# Mutational analysis of a minibinder against a Devosia VOC domain-containing protein

The target is a VOC domain-containing protein from Devosia.

Target sequence: MPVIERVLYNILSSDIGKSASFYRHLGNFDKIYTSDWYIVLAVPEHVGFQLGIIAANSEYTPKEVRGTPAGGYLTLVVDDVHAAVERARAMDAAVIQEPVALGYGQTQALIRDPDGNVVDVSTPTEKLARQT

Starting binder sequence: SEEEEEEEEEMKEDIEEDARKIIEEAKKNGDVEDIIDKAAEAYRKNREKYPNIPDDILMKTLIDAAVFAAVMNDVPVSQEELESRIEQ

Backbone model:
């Protein structure tokens, strides 16, 4: 069986600096690669997952992924969804859904990144109860 | 002129081929020093062959390839470091 040694998920961006600022301001992402067409972010305690922010018009962006995104979204599980939404508002990001406790035990908010991708930001509801 | 346009297209094709080679060789080795060495060699070769090449075009094409190679091999390097070392 092949071994997956790394997960790098790319989102297409029309302004990679703005996209990187959005995600870094939303949570504890570090830049681990930086260039004028490709920025890669990682969370310090979870280095096996990387979020790539690649210029949509880069020659290294596969032709098959160009166009309107379909069928996928990013979930960021954070320690405080309310704080994350406040930071999103400070960036003038669209908050599509305010934090709502869902039946499966997550309190979920939905926001849009600079390219219109929907981002699920969630905190386990029991974790939020302990913080009050 | 038509001659100048043909030379520019040949130049771009050569640089793009060298960029592809940087990425191809990185798949075999994954060493950051090898990525830098290949990019620096391509820079010097194309600068010599095309003395009037706009440096921003040559440097950008080779840097972009080196960045891509570094990311794909999870090798730590920055665009700023690559720019500095390729010109040496």
């Amino acid at each position: 069986m092949p071994v997956i040694e790394r997960v790098l998920y790319n989102i297409l961006s029309s302004d990679i600096g703005k996209s990187a600022s959005f995600y870094r301001h939303l949570g504890n992402f570090d830049k681990i690669y930086t260039s004028d067409w490709y920025i890669v972010l990682a969370v310090p305690e979870h280095v096996g997952f990387q979020l790539g922010i690649i210029a949509a018009n880069s020659e290294y962006t596969p032709k098959e992924v160009r166009g309107t995104p379909a069928g996928g979204y990013l979930t960021l599980v954070v320690d405080d969804v309310h704080a994350a939404v406040e930071r999103a508002r400070a960036m003038d990001a669209a908050v599509i859904q305010e934090p709502v406790a869902l039946g499966y035990g997550q309190t979920q908010a939905l926001i849009r990144d600079p390219d219109g991708n929907v981002v699920d930001v969630s905190t386990p509801t029991e974790k939020l109860a302990r913080q009050t | 002129s038509e001659e100048e346009e043909e030379e520019e297209e040949e130049m771009k094709e050569d640089i793009e081929e060298d960029a592809r080679k940087i990425i191809e060789e990185a798949k075999k080795n994954g060493d950051v020093e090898d990525i830098i060495d290949k990019a620096a060699e391509a820079y010097r070769k194309n600068r010599e062959k095309y003395p009037n090449i706009p440096d921003d075009i040559l440097m950008k094409t080779l840097i972009d390839a080196a960045v891509f190679a570094a990311v794909m091999n999870d090798v730590p390097v920055s665009q700023e470091e690559l720019e500095s070392r390729i010109e040496q």

Nothing was tested at the bench, so all structures and effects on binding are computed predictions.

## Step 1: E9A

E9A shortens a glutamate in binder helix 1 that has no stable contact with the target. Predicted binding is essentially unchanged, and the starting design remains the running best. A9 makes no lasting contact either, so this side chain probably matters little to the interface.

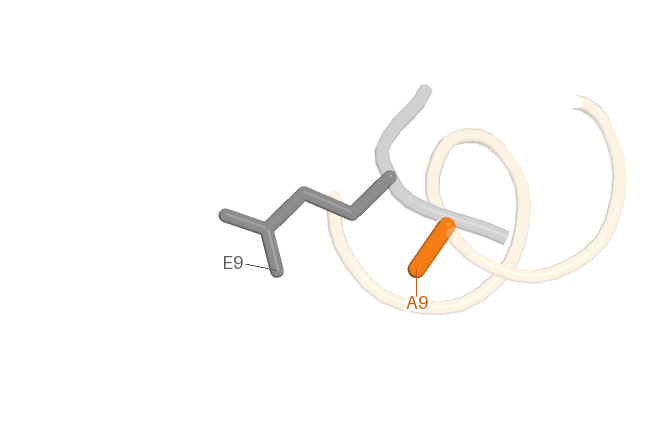
E9A, with no target residue near enough to draw; close-ups show old side chains in gray, new ones in orange and target residues in blue. The close-ups each come from a single predicted structure, whose polar contacts are dashed; a bond that most other predictions lack is treated as absent in the text.

## Step 2: D74P

Binder loop residue D74 lies against target R6, forms a salt bridge with it, and hydrogen-bonds to target Y33 through both backbone and side chain. With D74P, predicted binding is far weaker, and the mutation is dropped. No reliable bound pose emerges. Proline lacks an amide hydrogen and restricts the backbone, which may distort the loop.

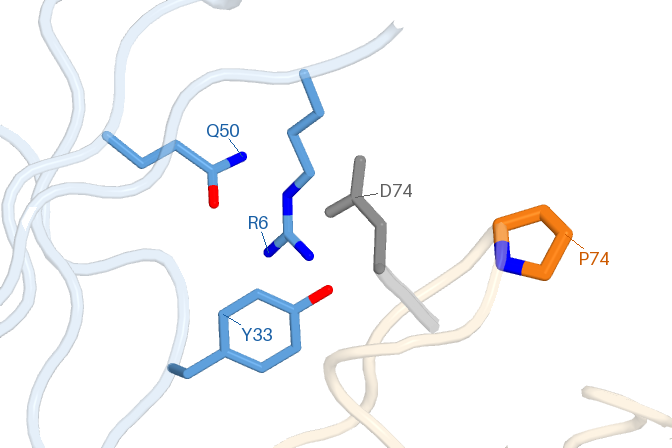
D74P overlaid on the earlier design's pose, with target R6, Y33 and Q50.

## Step 3: E16K, M72R and N73A

Binder E16, in helix 1, has no persistent target contact. In helix 3, M72 grazes target R6, L8 and Y38, and N73 grazes R6. Predicted affinity increases with E16K, M72R and N73A together, and this variant becomes the running best.

K16 forms a salt bridge with target E59, while R72 only brushes R6 and A73 has no regular partner. Reversing the charge near E59 is a plausible source of the gain, although no mutation is tested alone.

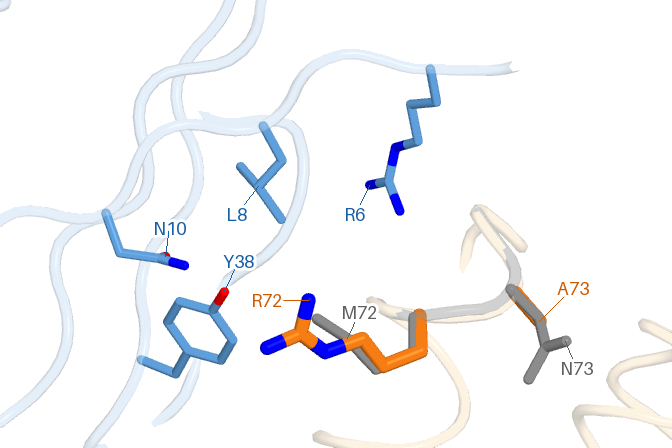
M72R and N73A, with target R6, L8, N10 and Y38.

## Step 4: A65I, R72L and Q79D

In binder helix 3, A65 lightly touches target Y60 and R72 lightly touches target R6. Q79, in helix 4, rests on target S35 and hydrogen-bonds to the backbones of target T34 and D36. The combination of A65I, R72L and Q79D is strongly disfavored by the calculation and is discarded.

The complex cannot be modelled with confidence. D79 could be repelled by target D36, or I65 could crowd its surroundings, but the effects cannot be separated.

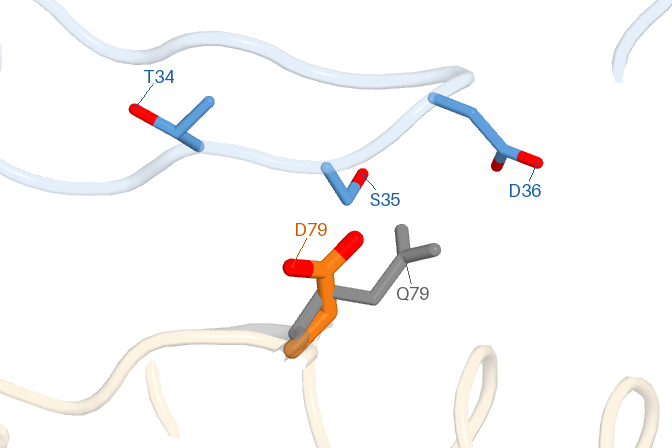
Q79D, with target T34, S35 and D36.

## Step 5: V75P

The backbone of binder loop residue V75 hydrogen-bonds to target Y33. The V75P variant is predicted to bind much worse, so valine stays. Its placement on the target is uncertain. As at position 74, proline may disrupt the backbone geometry or hydrogen bonding that holds this loop against Y33.

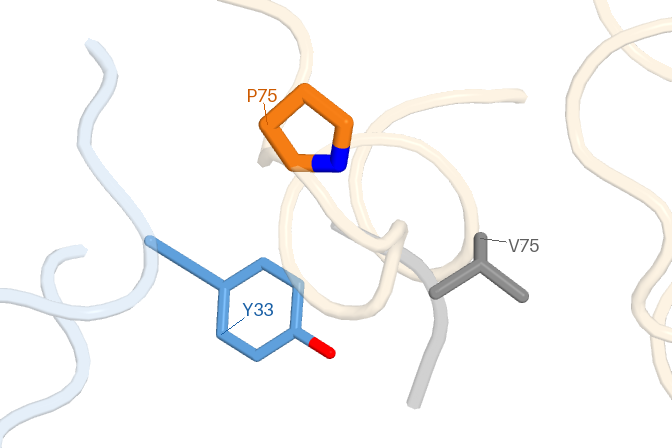
V75P overlaid on the earlier design's pose, with target Y33.

## Step 6: D64N

D64, in binder helix 3, packs against target W37 and hydrogen-bonds to it, but sits near the like-charged target D36. D64N leaves predicted affinity about the same and is not retained.

N64 preserves both interactions with W37, and binder Q79 gains a hydrogen bond to D36. Removing the charge brings no clear benefit, which suggests that the repulsion costs little.

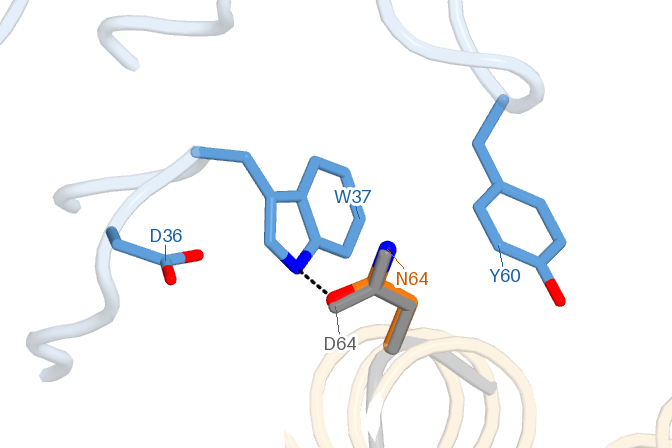
D64N, with target D36, W37 and Y60.

## Step 7: A70G

A70G removes a methyl group from binder helix 3, where the alanine has only marginal contact with target Y33. Predicted binding is stronger, and A70G joins the running best.

G70 still only skims Y33, so local contacts do not explain the gain. Elsewhere, binder K16 now packs against target Y60 and binder Q79 hydrogen-bonds to target D36. The smaller residue may let the binder settle slightly differently.

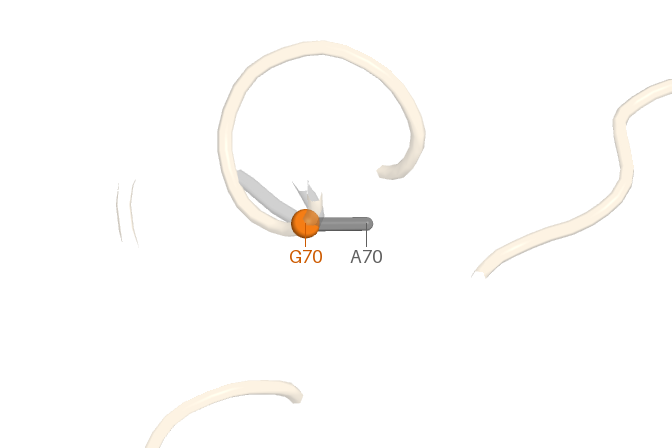
A70G, with no target residue near enough to draw.

## Step 8: A73L, D74N and P76E

Binder A73 has no stable target contact. In the following loop, D74 packs and pairs its charge with target R6 and hydrogen-bonds to target Y33, while P76 grazes Y33. Predicted affinity decreases sharply with A73L, D74N and P76E, and none is kept.

L73 brushes R6, and E76 brushes target I32 and Y33. N74 stays against R6 without the salt bridge and hydrogen-bonds to target Q50 instead of Y33. Binder I23 takes the place of K16 against target Y60, and the Q79–D36 bond gained in step 7 disappears. An altered loop may shift the whole binder, but no single mutation can be blamed.

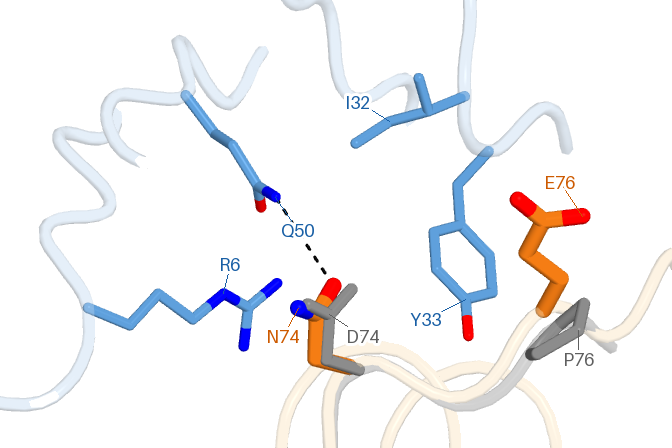
D74N and P76E, with target R6, I32, Y33 and Q50.

## Step 9: D74Q

D74Q alone replaces the binder aspartate that pairs with target R6 and hydrogen-bonds to target Y33. The calculation shows no clear preference, and the running best keeps D74.

Q74 retains only the packing against R6. The salt bridge and hydrogen bond therefore appear dispensable, and their loss alone is unlikely to explain steps 2 and 8.

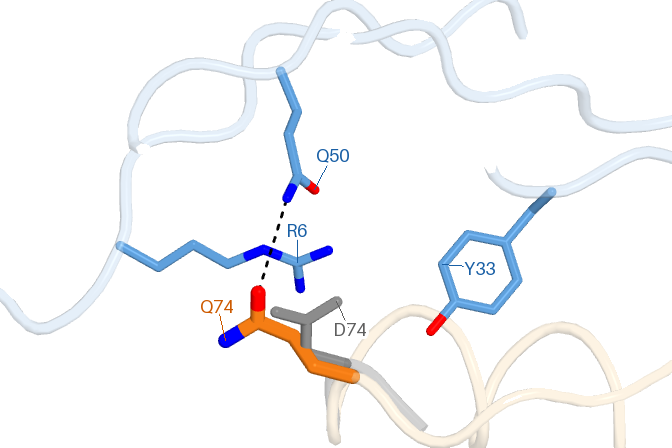
D74Q, with target R6, Y33 and Q50.

## Step 10: I36P, V67I and D74Q

Binder I36, in helix 2, has no lasting target contact, whereas V67, in helix 3, lies against target S35 and W37. D74 still engages target R6 and Y33. The variant with I36P, V67I and D74Q is predicted to bind better, and all three mutations are carried forward.

P36 makes no stable contact, I67 keeps the valine's partners, and Q74 packs against R6. Because D74Q alone is neutral, the gain probably involves the other mutations. Isoleucine may fill the space beside W37 more fully, though an indirect effect of P36 is also possible.

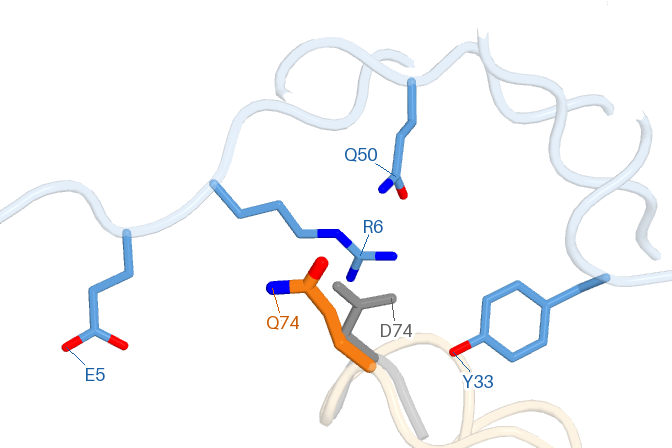
D74Q, with target E5, R6, Y33 and Q50.

## Step 11: K12R, K16Y and Q74L

In the running best, binder K12 and K16, both in helix 1, form salt bridges with target E59. K12 also packs against E59, K16 against target Y60, and Q74 against target R6. K12R, K16Y and Q74L together make predicted binding much weaker and are set aside.

No dependable pose is found. Tyrosine cannot replace the charge of K16, and leucine may suit the polar surroundings of R6 poorly, but neither explanation is tested separately.

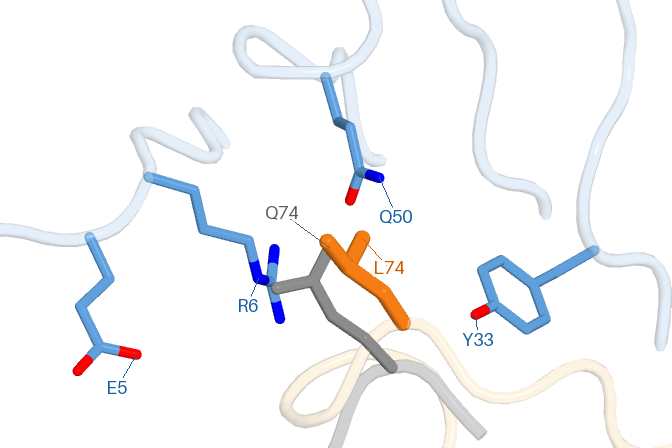
Q74L, with target E5, R6, Y33 and Q50.

## Step 12: I63V, A73M and S84A

Binder I63 and A73, in helix 3, and S84, in helix 4, all lack persistent target contacts. Predicted affinity holds about level with I63V, A73M and S84A, and the running best stands. The new residues also fail to engage the target, which probably accounts for the tolerance.

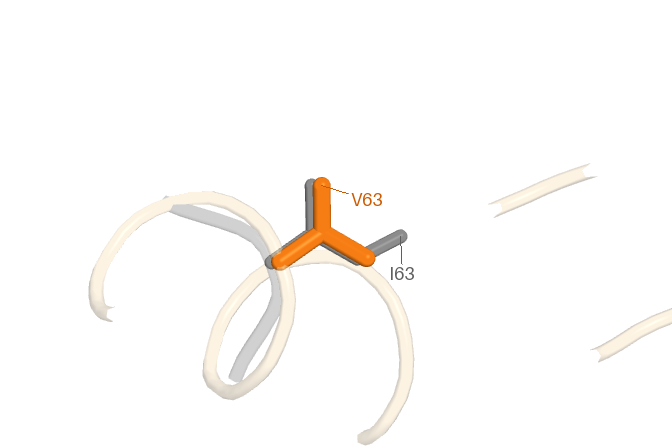
I63V, with no target residue near enough to draw.

## Step 13: A65G, V71I and Q74T

V71, in binder helix 3, nestles against target Y33, Y38 and V40, and its backbone hydrogen-bonds to target R6. Binder A65 grazes target Y60, and Q74 rests on R6. The calculation strongly disfavors A65G, V71I and Q74T together, and they are not adopted.

The binding mode becomes uncertain. Isoleucine may overfill the valine's site, although G65 could also loosen the helix and T74 could alter the loop.

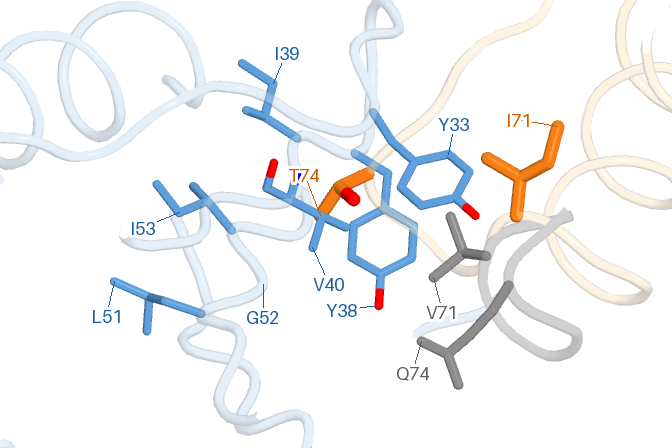
V71I and Q74T overlaid on the earlier design's pose, with target Y33, Y38, I39, V40, L51, G52 and I53.

## Step 14: K60R, V71Y and Q79G

Binder K60, in helix 3, forms a salt bridge with target D36. Binder Q79 hydrogen-bonds to D36 and lies on target S35, while V71 occupies the site lined by target Y33, Y38 and V40. With K60R, V71Y and Q79G, the design is predicted to bind far worse and is not pursued.

The model gives no trustworthy pose. Arginine preserves the charge, so the likelier causes are the bulk of Y71 and the loss of the Q79 side chain.

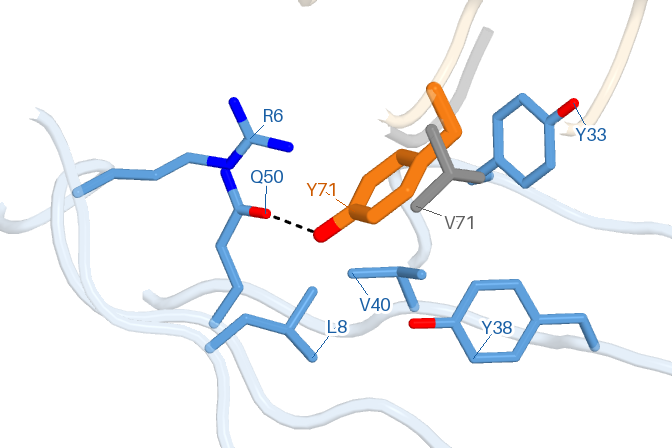
V71Y, with target R6, L8, Y33, Y38, V40 and Q50.

## Step 15: K60P, G70D and V71A

K60P, G70D and V71A all fall in binder helix 3. K60 pairs with target D36, the G70 backbone now hydrogen-bonds to target Y33, and V71 packs against target Y33, Y38 and V40. Predicted affinity decreases steeply, leaving the running best in place.

No well-defined complex results. Proline removes a charge and may bend the helix, aspartate adds bulk where glycine is favored, and alanine may underfill the valine's site. Any of these could contribute.

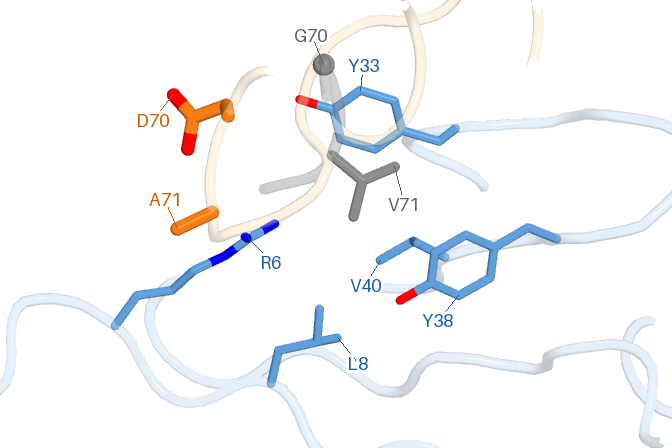
V71A and G70D overlaid on the earlier design's pose, with target R6, L8, Y33, Y38 and V40.

## Step 16: T61S

T61S trims a residue in binder helix 3 that has no regular target contact. Predicted binding is about as strong as before, and threonine is kept. S61 has no steady partner either. Binder Q79 loses a hydrogen bond to target D36, suggesting, as does step 6, that this bond contributes little.

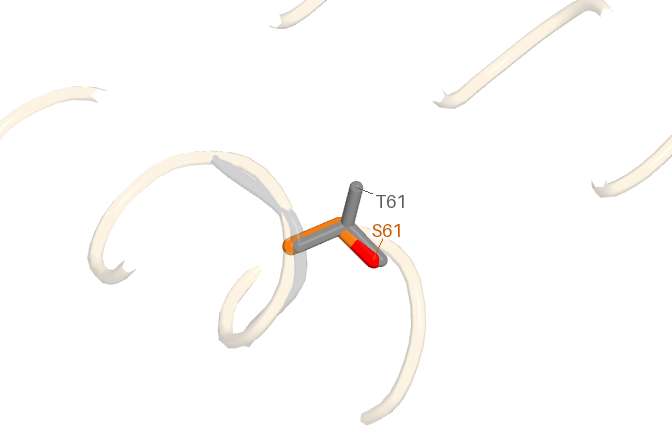
T61S, with no target residue near enough to draw.

## The final design

The overall best design comes from step 10 and carries E16K, I36P, V67I, A70G, M72R, N73A and D74Q. It is predicted to bind far better than the starting design, and its interface is modelled with confidence.

Final binder sequence: SEEEEEEEEEMKEDIKEDARKIIEEAKKNGDVEDIPDKAAEAYRKNREKYPNIPDDILMKTLIDAAIFAGVRAQVPVSQEELESRIEQ

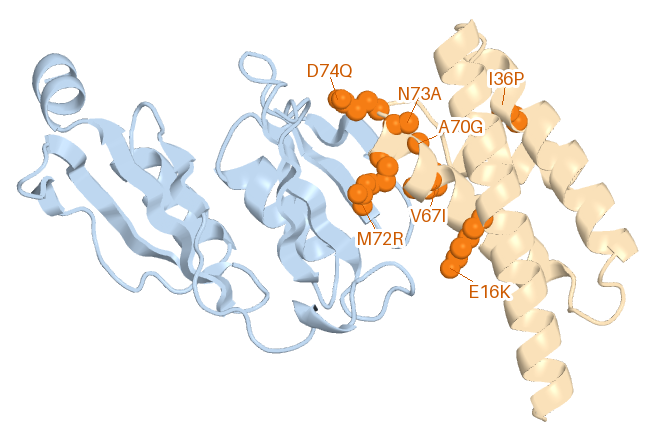
The final complex, with the target in pale blue, the binder in pale orange and side chains that differ from the start as orange spheres.

## What the predictions favor

The predictions favor a binder whose helix 3 presents hydrophobic side chains to the target's aromatic residues: I67 against S35 and W37, F68 against W37 and Y60, and V71 against Y33, Y38 and V40. Every variant replacing V71 fares much worse, though each carries other mutations. Glycine is preferred to alanine at binder position 70, and position 64 accepts aspartate or asparagine beside target W37.

Around this core, the favored design sets positive charges against the target's acidic loop residues, with binder K12 and K16 at E59 and K60 at D36. Binder Q79 lies along target S35 and D36. Binder position 74 packs against target R6 as either aspartate or glutamine, without needing a salt bridge, and the V75 backbone bonds to target Y33.

The clearest thing to avoid is proline at binder position 74 or 75. Resizing V71, removing the charge at 16 or 60, and replacing Q79 with aspartate or glycine also look risky, on evidence from combined mutations only. The substitutions tried at the non-contacting positions 9, 61, 63 and 84 make little difference to predicted binding.